Engineer: How does a binder grip a surface that mixes greasy side chains with charged ones and exposed loop backbone? That is the problem posed by this site on the beta subunit of an aromatic-ring-hydroxylating dioxygenase from Alphaproteobacteria.

The target sequence is MTQKITLEEAAALLWQEADLLDHREYDAWLNLWSDDGIYVVPIEKGVEDFANRLNYAYDDGEMRRMRVARLKSSYSMSAIAAADTIRTVSRFVVTGERSNEIDIRAAQILVEYRRDKTRPIAANVDVTVRRTENGLKLVKKVIWLAHSEEAVSGVGYLL

The starting nanobody is QVQLVESGGGLVQAGGSLRLSCAASGRTNSTDAIGWFRQAQGKEREFVATIKWIGGSTYYTNSVKGRFTISRDDATNTVYLQMNSLKPEDTAIYYCAAKMFFLNGKYDDPDDYDYWGQGTQVTVSS

In silico complex, binder last:
């Protein structure tokens, strides 16, 4: 019997992801992804035609690796430019299931701290998780920023 | 992946004009800006001009202001650099580069651009 992915397992993966990102464990974060996984930060709210729209991010595996390399390089050369982040992921709802995948919706609240200032960054996230030979993997993460249609700037970290 | 292909380079006399083209293809829908950099023999790569995708703002290095114009054609994903009143000092290999969103950095710093073309030679004779 193929074991379905429980909501609890998917939530645990997202909490692991949040912990890795907030501690700048970028290589471990990359290992959470399936090779075909897609990381998306849309600009236009409610439009899922990502391939044909401008996005803040629409990353396959190669682009995710490039972002990590860039973040690690920036961190190595100048930590002053880096922001500290603390995020919570909560309010998990199953939105779809397949034999080896689960779709979930969640809320992500991130607080950016830089130069004695905090900035809240709120998003709804849509995530697809897949059970593989190597454990649970991220297949899709869509970060619907509450302020996506404003001129978003200064985001130099992973959401 | 974004692929960038430059064209339009060549030999021109001082005072002349050239138009460079940069055709962008692949996964271009997260591009913050496309810009031009140049590298003269024996020198470091330097910023020339860039255009932002949202809003269309343009930036130029001081030595080309008033002579070079950067523009874009969204239908063809092509960015142009119109170079007028060329000087021998403009002789260089010109590179097109793309900067993706959410990778912090400056629009005039080559280290902050993520994809690069192969370059096209511009030679301005006196």
């Amino acid at each position: 019997m193929t074991q379905k992915i429980t909501l609890e397992e998917a939530a645990a993966l997202l909490w692991q992801e949040a912990d890795l990102l907030d501690h700048r464990e970028y290589d471990a974060w990359l290992n959470l992804w399936s090779d075909d996984g897609i990381y998306v930060v849309p600009i236009e709210k409610g439009v899922e035609d990502f391939a044909n729209r401008l996005n803040y991010a629409y990353d396959d595996g190669e682009m995710r690796r490039m972002r990590v390399a860039r973040l690690k390089s920036s961190y190595s050369m100048s930590a002053i430019a880096a922001a500290d982040t603390i995020r919570t992921v909560s309010r998990f709802v199953v939105t779809g299931e397949r034999s080896n995948e689960i779709d979930i919706r969640a809320a992500q609240i991130l607080v950016e701290y830089r130069r004695d200032k905090t900035r809240p960054i709120a998003a709804n996230v849509d995530v697809t998780v897949r059970r593989t030979e190597n454990g649970l993997k991220l297949v899709k993460k869509v970060i619907w920023l509450a302020h996506s249609e404003e001129a978003v700037s200064g985001v130099g970290y992973l959401l | 992946q974004v692929q960038l292909v430059e064209s339009g380079g060549g030999l021109v006399q001082a005072g002349g004009s050239l138009r460079l083209s940069c055709a962008a293809s692949g996964r271009t829908n997260s591009t913050d800006a496309i810009g031009w950099f140049r590298q003269a023999q024996g020198k470091e790569r330097e910023f020339v001009a860039t255009i932002k995708w949202i809003g269309g703002s343009t930036y130029y290095t001081n030595s080309v202001k008033g002579r070079f114009t950067i523009s874009r054609d969204d239908a063809t994903n092509t960015v142009y650099l119109q170079m007028n009143s060329l000087k021998p000092e403009d002789t260089a290999i010109y590179y097109c580069a793309a900067k993706m969103f959410f990778l912090n950095g400056k629009y005039d710093d080559p280290d902050d651009y993520d994809y690069w073309g192969q370059g096209t030679q511009v030679t301005v004779s006196s």

Analyst: Every structure and binding effect here is a computed prediction, with no experimental measurement behind it. Numbering runs sequentially along each chain, without an antibody scheme. Each trial mutates the parent, the best binder so far.

Engineer: Which direction does binding move with Leu103 to Ile, Asn104 to Arg and Asp114 to Leu, all in CDR3?

Analyst: Downward, by prediction, so the parent stays. All three original residues touch the target's Arg70: Leu103 by packing, Asn104 by a backbone hydrogen bond and Asp114 by a salt bridge. The variant has no reliable pose. Adding positive charge near an arginine may be unfavourable.

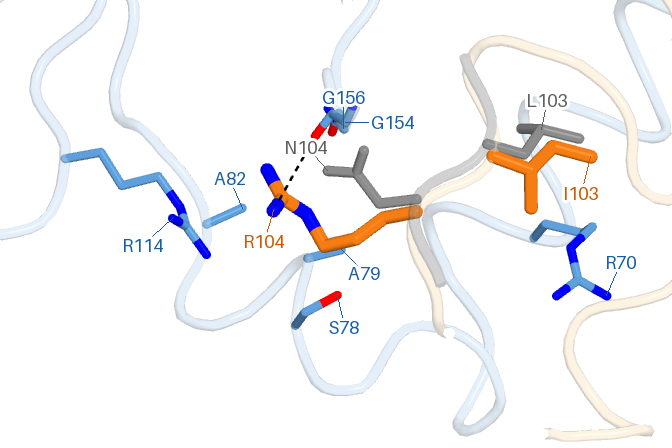
Asn104 to Arg and Leu103 to Ile near the target's Arg70 and Gly156, with old side chains gray, new ones orange and target residues blue. Only one of the repeated predictions is pictured each time, with dashes for its possible hydrogen bonds; the discussion ignores those that don't recur across predictions.

Engineer: Characterise the effect of Leu103 to Trp, Tyr113 to Phe and Asp114 to Ser in CDR3.

Analyst: Favourable: predicted binding improves, and this becomes the parent. Trp103 keeps leucine's packing on the target's Arg67 and Arg70, reaches Met63 and Met66, and adds a backbone hydrogen bond to Arg70. Phe113 makes no lasting contact, and Ser114 gives up the salt bridge. The broad indole plausibly suits these long helical side chains, though its contribution isn't isolated.

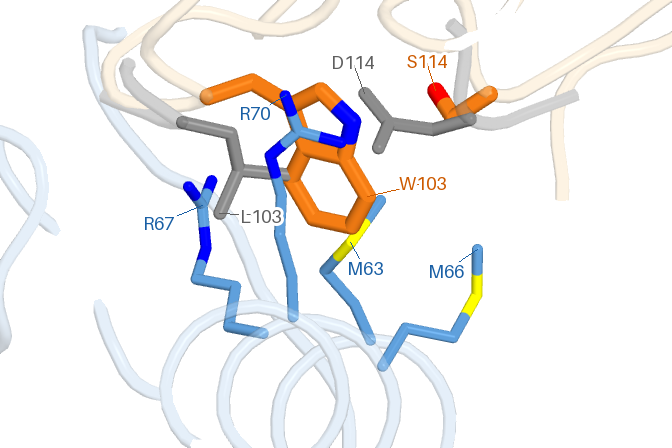
Leu103 to Trp and Asp114 to Ser beside the target's Met63, Met66, Arg67 and Arg70.

Engineer: Would Phe101 to Thr, Asp111 to Ser and Tyr115 to Phe in CDR3 make binding weaker or stronger?

Analyst: Much weaker, the prediction says, with no dependable pose. In the parent, Phe101 lies against the target's Ile43, Leu54 and Tyr56, Tyr115 meets Met63, and Asp111 only grazes Arg70. Threonine is probably too small to cover that hydrophobic patch.

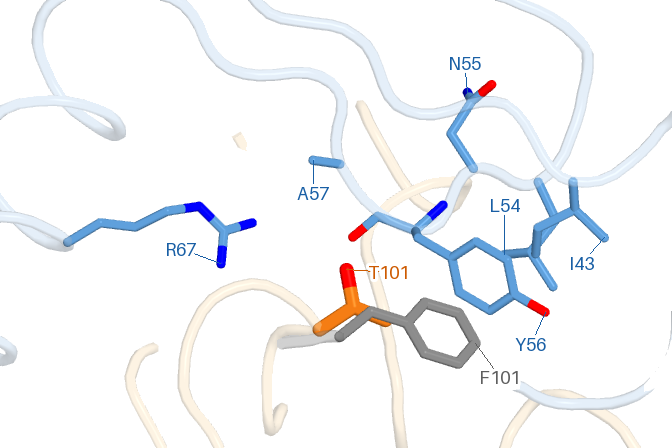
Phe101 to Thr, overlaid on the parent's pose, near the target's Ile43, Leu54 and Tyr56.

Engineer: What is the net effect of Ile54 to Leu in CDR2 with Phe102 to Thr in CDR3?

Analyst: A large predicted loss, and the pose becomes uncertain. The binder's Ile54 rests on the target's Leu54, while Phe102 sits among the target's Val41, Tyr56, Val152 and Val155. Replacing that ring with a small polar group is the likelier cause.

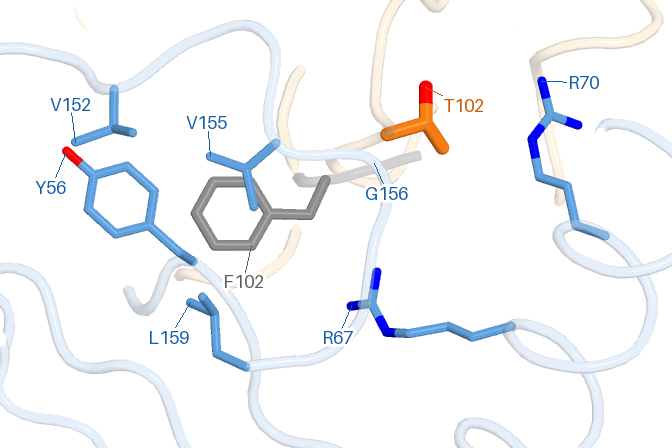
Phe102 to Thr, overlaid on the parent's pose, near the target's Tyr56, Val152 and Val155.

Engineer: How does binding shift, if at all, with Asn29 to Tyr and Ser30 to Phe in CDR1, plus Ile54 to Gln?

Analyst: It is predicted to shift far downward, leaving no credible pose. The parent's Asn29 hydrogen-bonds to the target's backbone at Phe50, Ala51, Arg53 and Asn55, and Ser30 sits against Ala57. Aromatic rings may crowd this loop, while glutamine makes the contact with the target's Leu54 more polar.

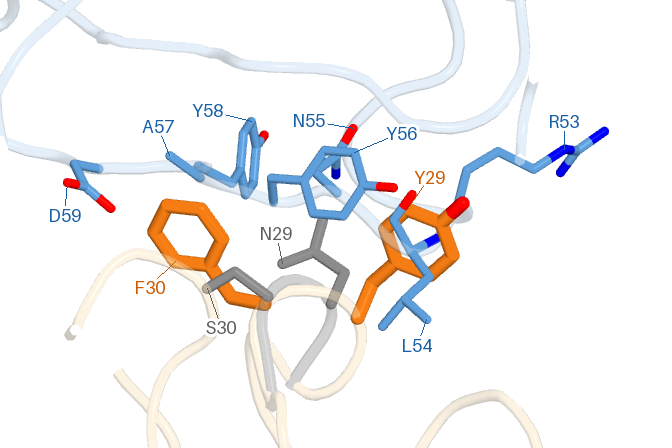
Asn29 to Tyr and Ser30 to Phe, overlaid on the parent's pose, beside the target's Arg53 to Asp59.

Engineer: Which way does binding go with Asn29 to Phe and, in CDR3, Met100 to Gly?

Analyst: Steeply downward in the model, which finds no convincing pose. Phenylalanine cannot supply the side-chain hydrogen bonds of Asn29, and glycine has nothing to replace the packing of Met100 on the target's Met63. Either could matter.

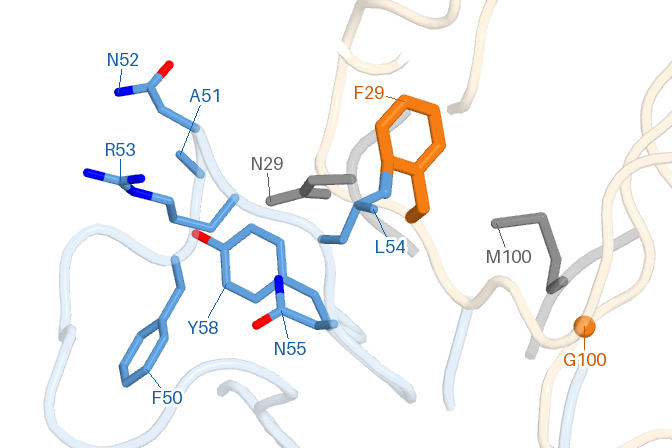
Asn29 to Phe, from the variant also carrying Met100 to Gly, beside the target's Phe50 to Asn55.

Engineer: Characterise Phe101 to Gln together with Asn104 to Leu.

Analyst: Strongly unfavourable: predicted binding suffers and the pose is unresolved. The parent's Asn104 touches the target's Gly156 and has a backbone hydrogen bond to Arg70. Glutamine puts a polar amide where Phe101 covers hydrophobic residues, which may be the greater cost.

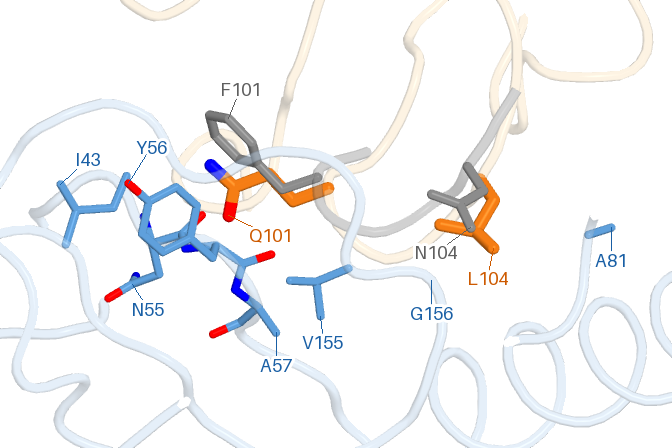
Asn104 to Leu and Phe101 to Gln, overlaid on the parent's pose, near the target's Ile43, Tyr56 and Gly156.

Engineer: Would Arg27 to Tyr in CDR1 with Trp103 to Ser bind weaker or stronger?

Analyst: Far weaker, as modelled, with no trustworthy pose. Arg27 lies against the target's Tyr58 and Asp60, and tyrosine removes the charge that complements that aspartate. Serine also cannot span the helix surface as Trp103 does, so both mutations are suspect.

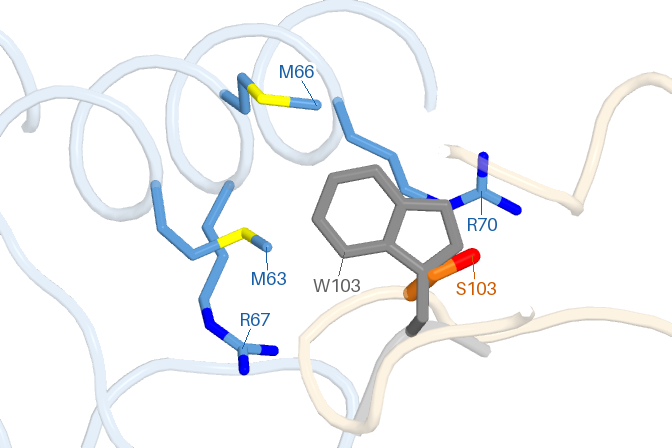
Trp103 to Ser, overlaid on the parent's pose, beside the target's Met63, Met66, Arg67 and Arg70.

Engineer: What is the net effect of Trp53 to Ile and Ile54 to Leu in CDR2?

Analyst: A predicted net gain, and both are carried forward. The binder's Leu54 still packs on the target's Leu54, while Ile53 only brushes it, and hydrogen bonds from Arg27 and Asn29 are lost. The contacts don't explain the gain. Leucine's acceptance here does point toward Phe102 to Thr as the earlier problem.

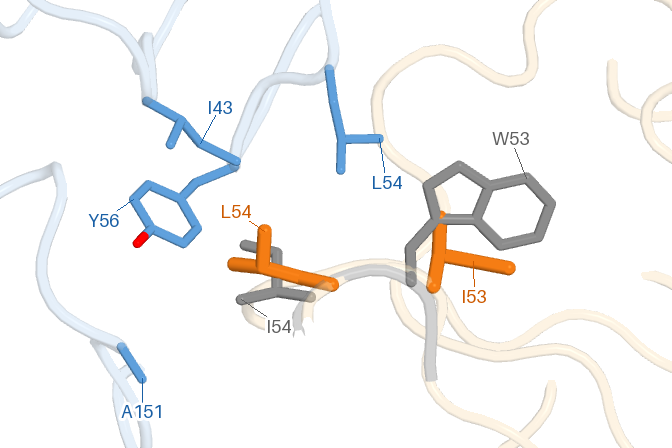
Ile54 to Leu and Trp53 to Ile near the target's Ile43, Leu54 and Tyr56.

Engineer: Can you tell me how binding shifts with Asn29 to Ile and Phe101 to Tyr?

Analyst: The prediction shifts sharply downward, without a settled pose. Isoleucine has no amide to offer the target's backbone at Phe50 and Ala51. Tyrosine keeps the ring of Phe101 but brings a hydroxyl to a greasy patch. The two effects cannot be separated.

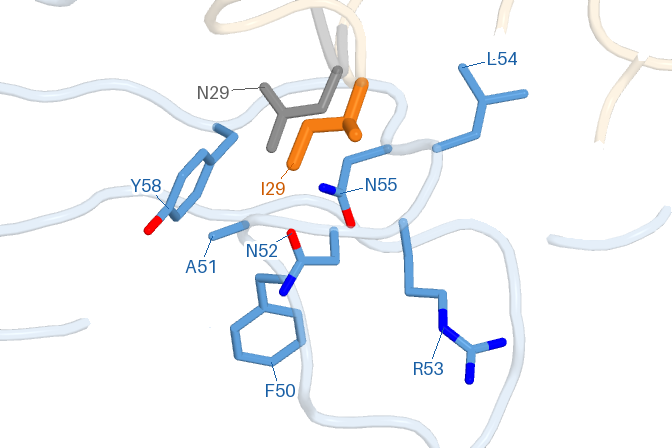
Asn29 to Ile beside the target's Phe50, Ala51 and Asn55.

Engineer: Which direction does binding move with Asp109 to His and Ser114 to Ile in CDR3?

Analyst: Upward, by prediction, making this the parent. Position 109 has no persistent target contact before or after, and Ile114, like serine, only skims the target's Met66. The binder's Tyr115 even loses its packing on Met66. An effect on the loop's own shape is possible, but the contacts offer no explanation.

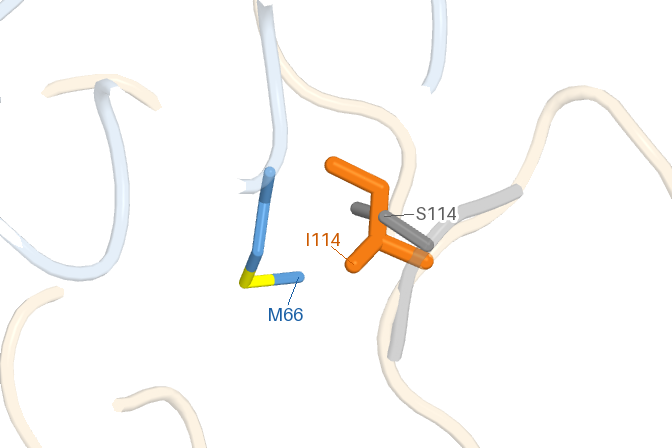
Ser114 to Ile beside the target's Met66.

Engineer: Characterise Arg27 to Leu, Asn29 to Asp and Ile53 to Leu.

Analyst: Very unfavourable in the model, with no clear pose. Leu27 cannot keep the parent's salt bridge to the target's Asp60, and Ile53's contact with the target's Leu54 is altered too. Aspartate has asparagine's shape but lacks its hydrogen-bond donor, so it probably suits backbone carbonyls poorly.

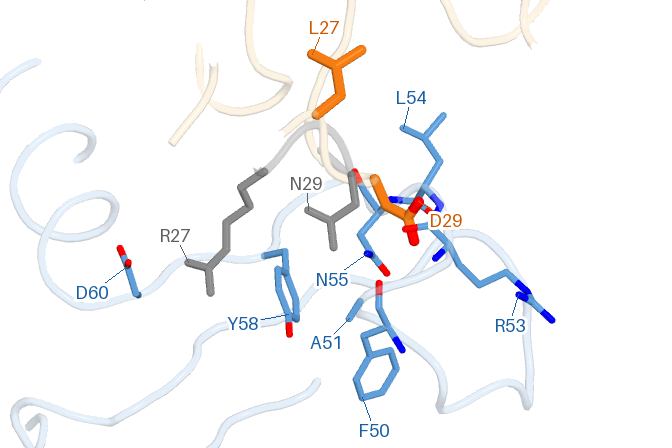
Asn29 to Asp and Arg27 to Leu, overlaid on the parent's pose, near the target's Phe50, Ala51, Tyr58 and Asp60.

Engineer: Would Gly105 to Asp and Asp112 to Glu in CDR3 bind weaker or stronger?

Analyst: Probably neither; the predictions are roughly equal, and the parent stays. Glu112 preserves aspartate's salt bridge with the target's Arg70, suggesting either acid can serve. Where Gly105 grazes Arg70, Asp105 hydrogen-bonds to the backbone of the target's Gly154, but Phe102 loses touch with the target's Leu145.

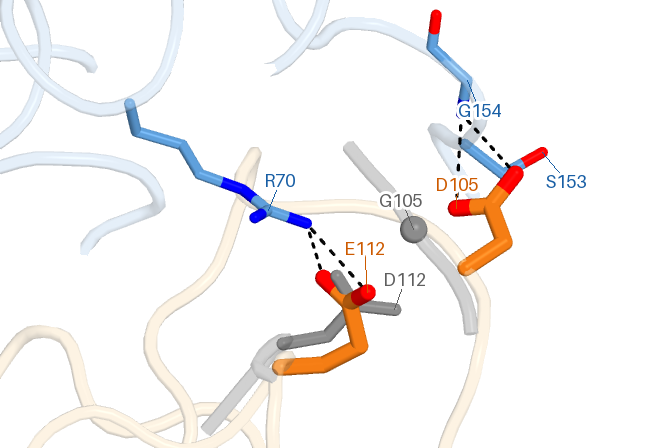
Asp112 to Glu and Gly105 to Asp near the target's Arg70 and Gly154.

Engineer: What is the net effect of Ser30 to Asn with Ile53 to Leu?

Analyst: A net loss in predicted binding. Asn30 packs on the target's Ala57 as serine does, but Leu53 loses isoleucine's contact with the target's Leu54. Side-chain branching may matter at 53, although the larger residue at 30 could also contribute.

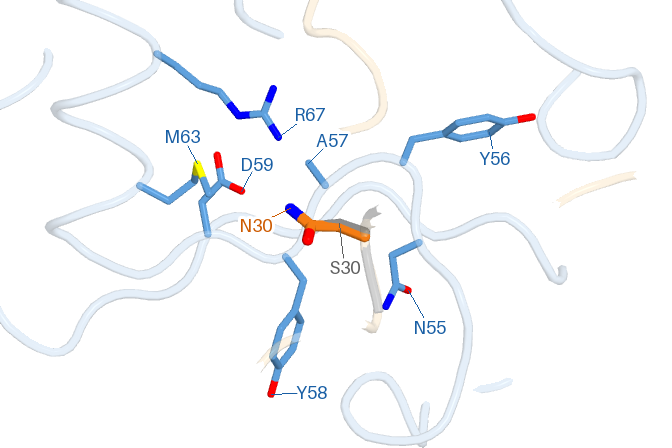
Ser30 to Asn beside the target's Ala57 and Tyr58.

Engineer: How does binding shift, if at all, with Arg27 to Ala, Ser30 to Arg and Phe102 to Met?

Analyst: It is expected to shift downward. Ala27 loses the salt bridge to the target's Asp60. Arg30 gains one with the target's Asp59 but sits near the like-charged Arg67. Met102 keeps the target's Val41 and Tyr56 and reaches Leu159, yet loses Leu145, Val152 and Val155, suggesting a flexible chain fills this space less well than a ring.

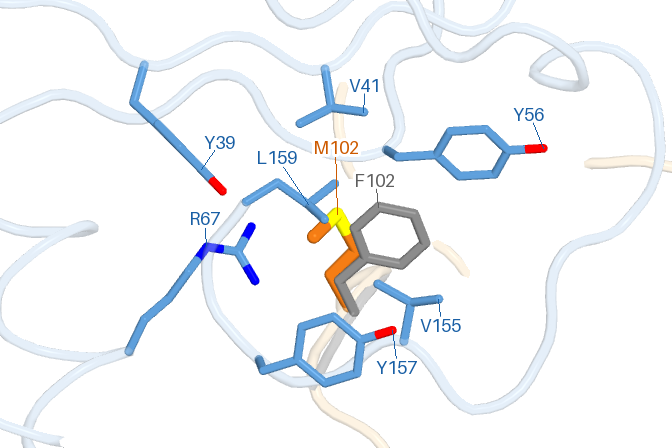
Phe102 to Met among the target's Val41, Tyr56, Val155 and Leu159.

Engineer: Which way does binding go with Phe101 to Ile and Gly105 to Ser?

Analyst: A long way down, by prediction, with the pose in doubt. Gly105 has little target contact to lose, though serine could restrict the loop. Isoleucine keeps position 101 hydrophobic, so the patch around the target's Tyr56 may need a flat ring as well.

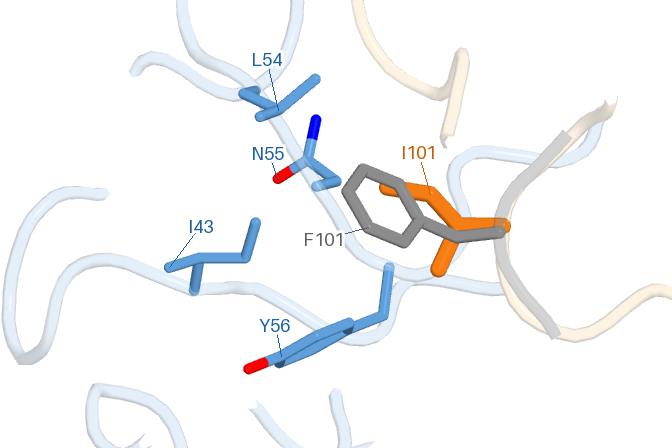
Phe101 to Ile near the target's Ile43, Leu54 and Tyr56.

Engineer: Characterise Arg27 to Asn with Asn29 to Asp.

Analyst: Markedly unfavourable: modelled binding suffers and no firm pose emerges. The pair removes the positive partner of the target's Asp60 and puts a negative charge where Asn29 bonds to the target's backbone. Both plausibly undermine the hold of CDR1.

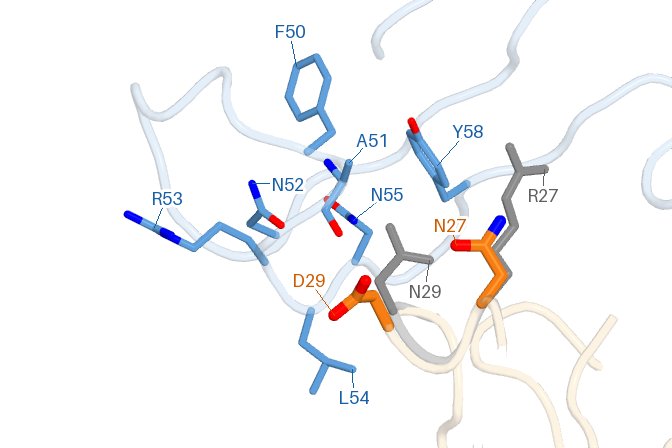
Asn29 to Asp and Arg27 to Asn, overlaid on the parent's pose, near the target's Phe50, Ala51 and Tyr58.

Engineer: Would Arg27 to Lys, Ser30 to Tyr and Gly105 to Thr bind weaker or stronger?

Analyst: Much weaker, according to the prediction. Lys27 keeps the salt bridge with the target's Asp60 but loses arginine's packing on Tyr58. Tyr30 extends from the target's Ala57 to Tyr58 and Met63, and Thr105 grazes the target's Arg114 and Gly154. Trp103 loses its backbone hydrogen bond to Arg70. The added bulk may unseat the binder, though these contacts hardly explain so large a drop.

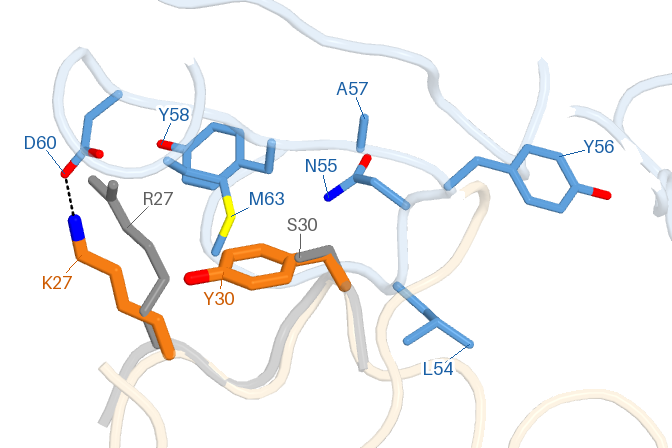
Ser30 to Tyr and Arg27 to Lys near the target's Ala57, Tyr58, Asp60 and Met63.

Engineer: Which design is best overall?

Analyst: The one that adds Ile53, Leu54, Trp103, His109, Phe113 and Ile114 to the starting nanobody. It is predicted to bind far better than the start, with moderate confidence in its interface.

Its sequence is QVQLVESGGGLVQAGGSLRLSCAASGRTNSTDAIGWFRQAQGKEREFVATIKILGGSTYYTNSVKGRFTISRDDATNTVYLQMNSLKPEDTAIYYCAAKMFFWNGKYDHPDDFIYWGQGTQVTVSS

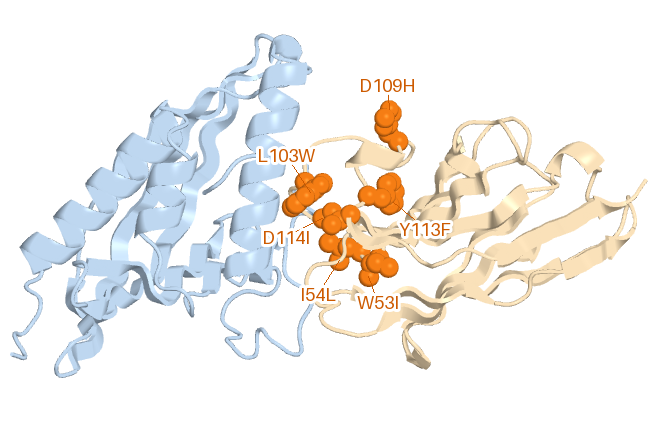
The whole final complex, with the target pale blue, the binder pale orange and side chains that differ from the start as orange spheres.

Engineer: What does this target want from a binder?

Analyst: The predictions favour an aromatic core in CDR3: Phe101 and Phe102 on the hydrophobic surface around the target's Tyr56, and Trp103 across the methionines and arginines of its helix. Met100 and Tyr115 cover the target's Met63, and an acid at binder position 112 pairs with Arg70. In CDR1 they favour Asn29 for the target's loop backbone, Arg27 for its Tyr58 and Asp60, and a small residue at 30. In CDR2, Ile53 and Leu54 suit the target's Leu54.

They disfavour replacing Asn29, shrinking the aromatic residues or making them polar, and enlarging position 30. Because every trial combines mutations, each preference for a single position remains an inference.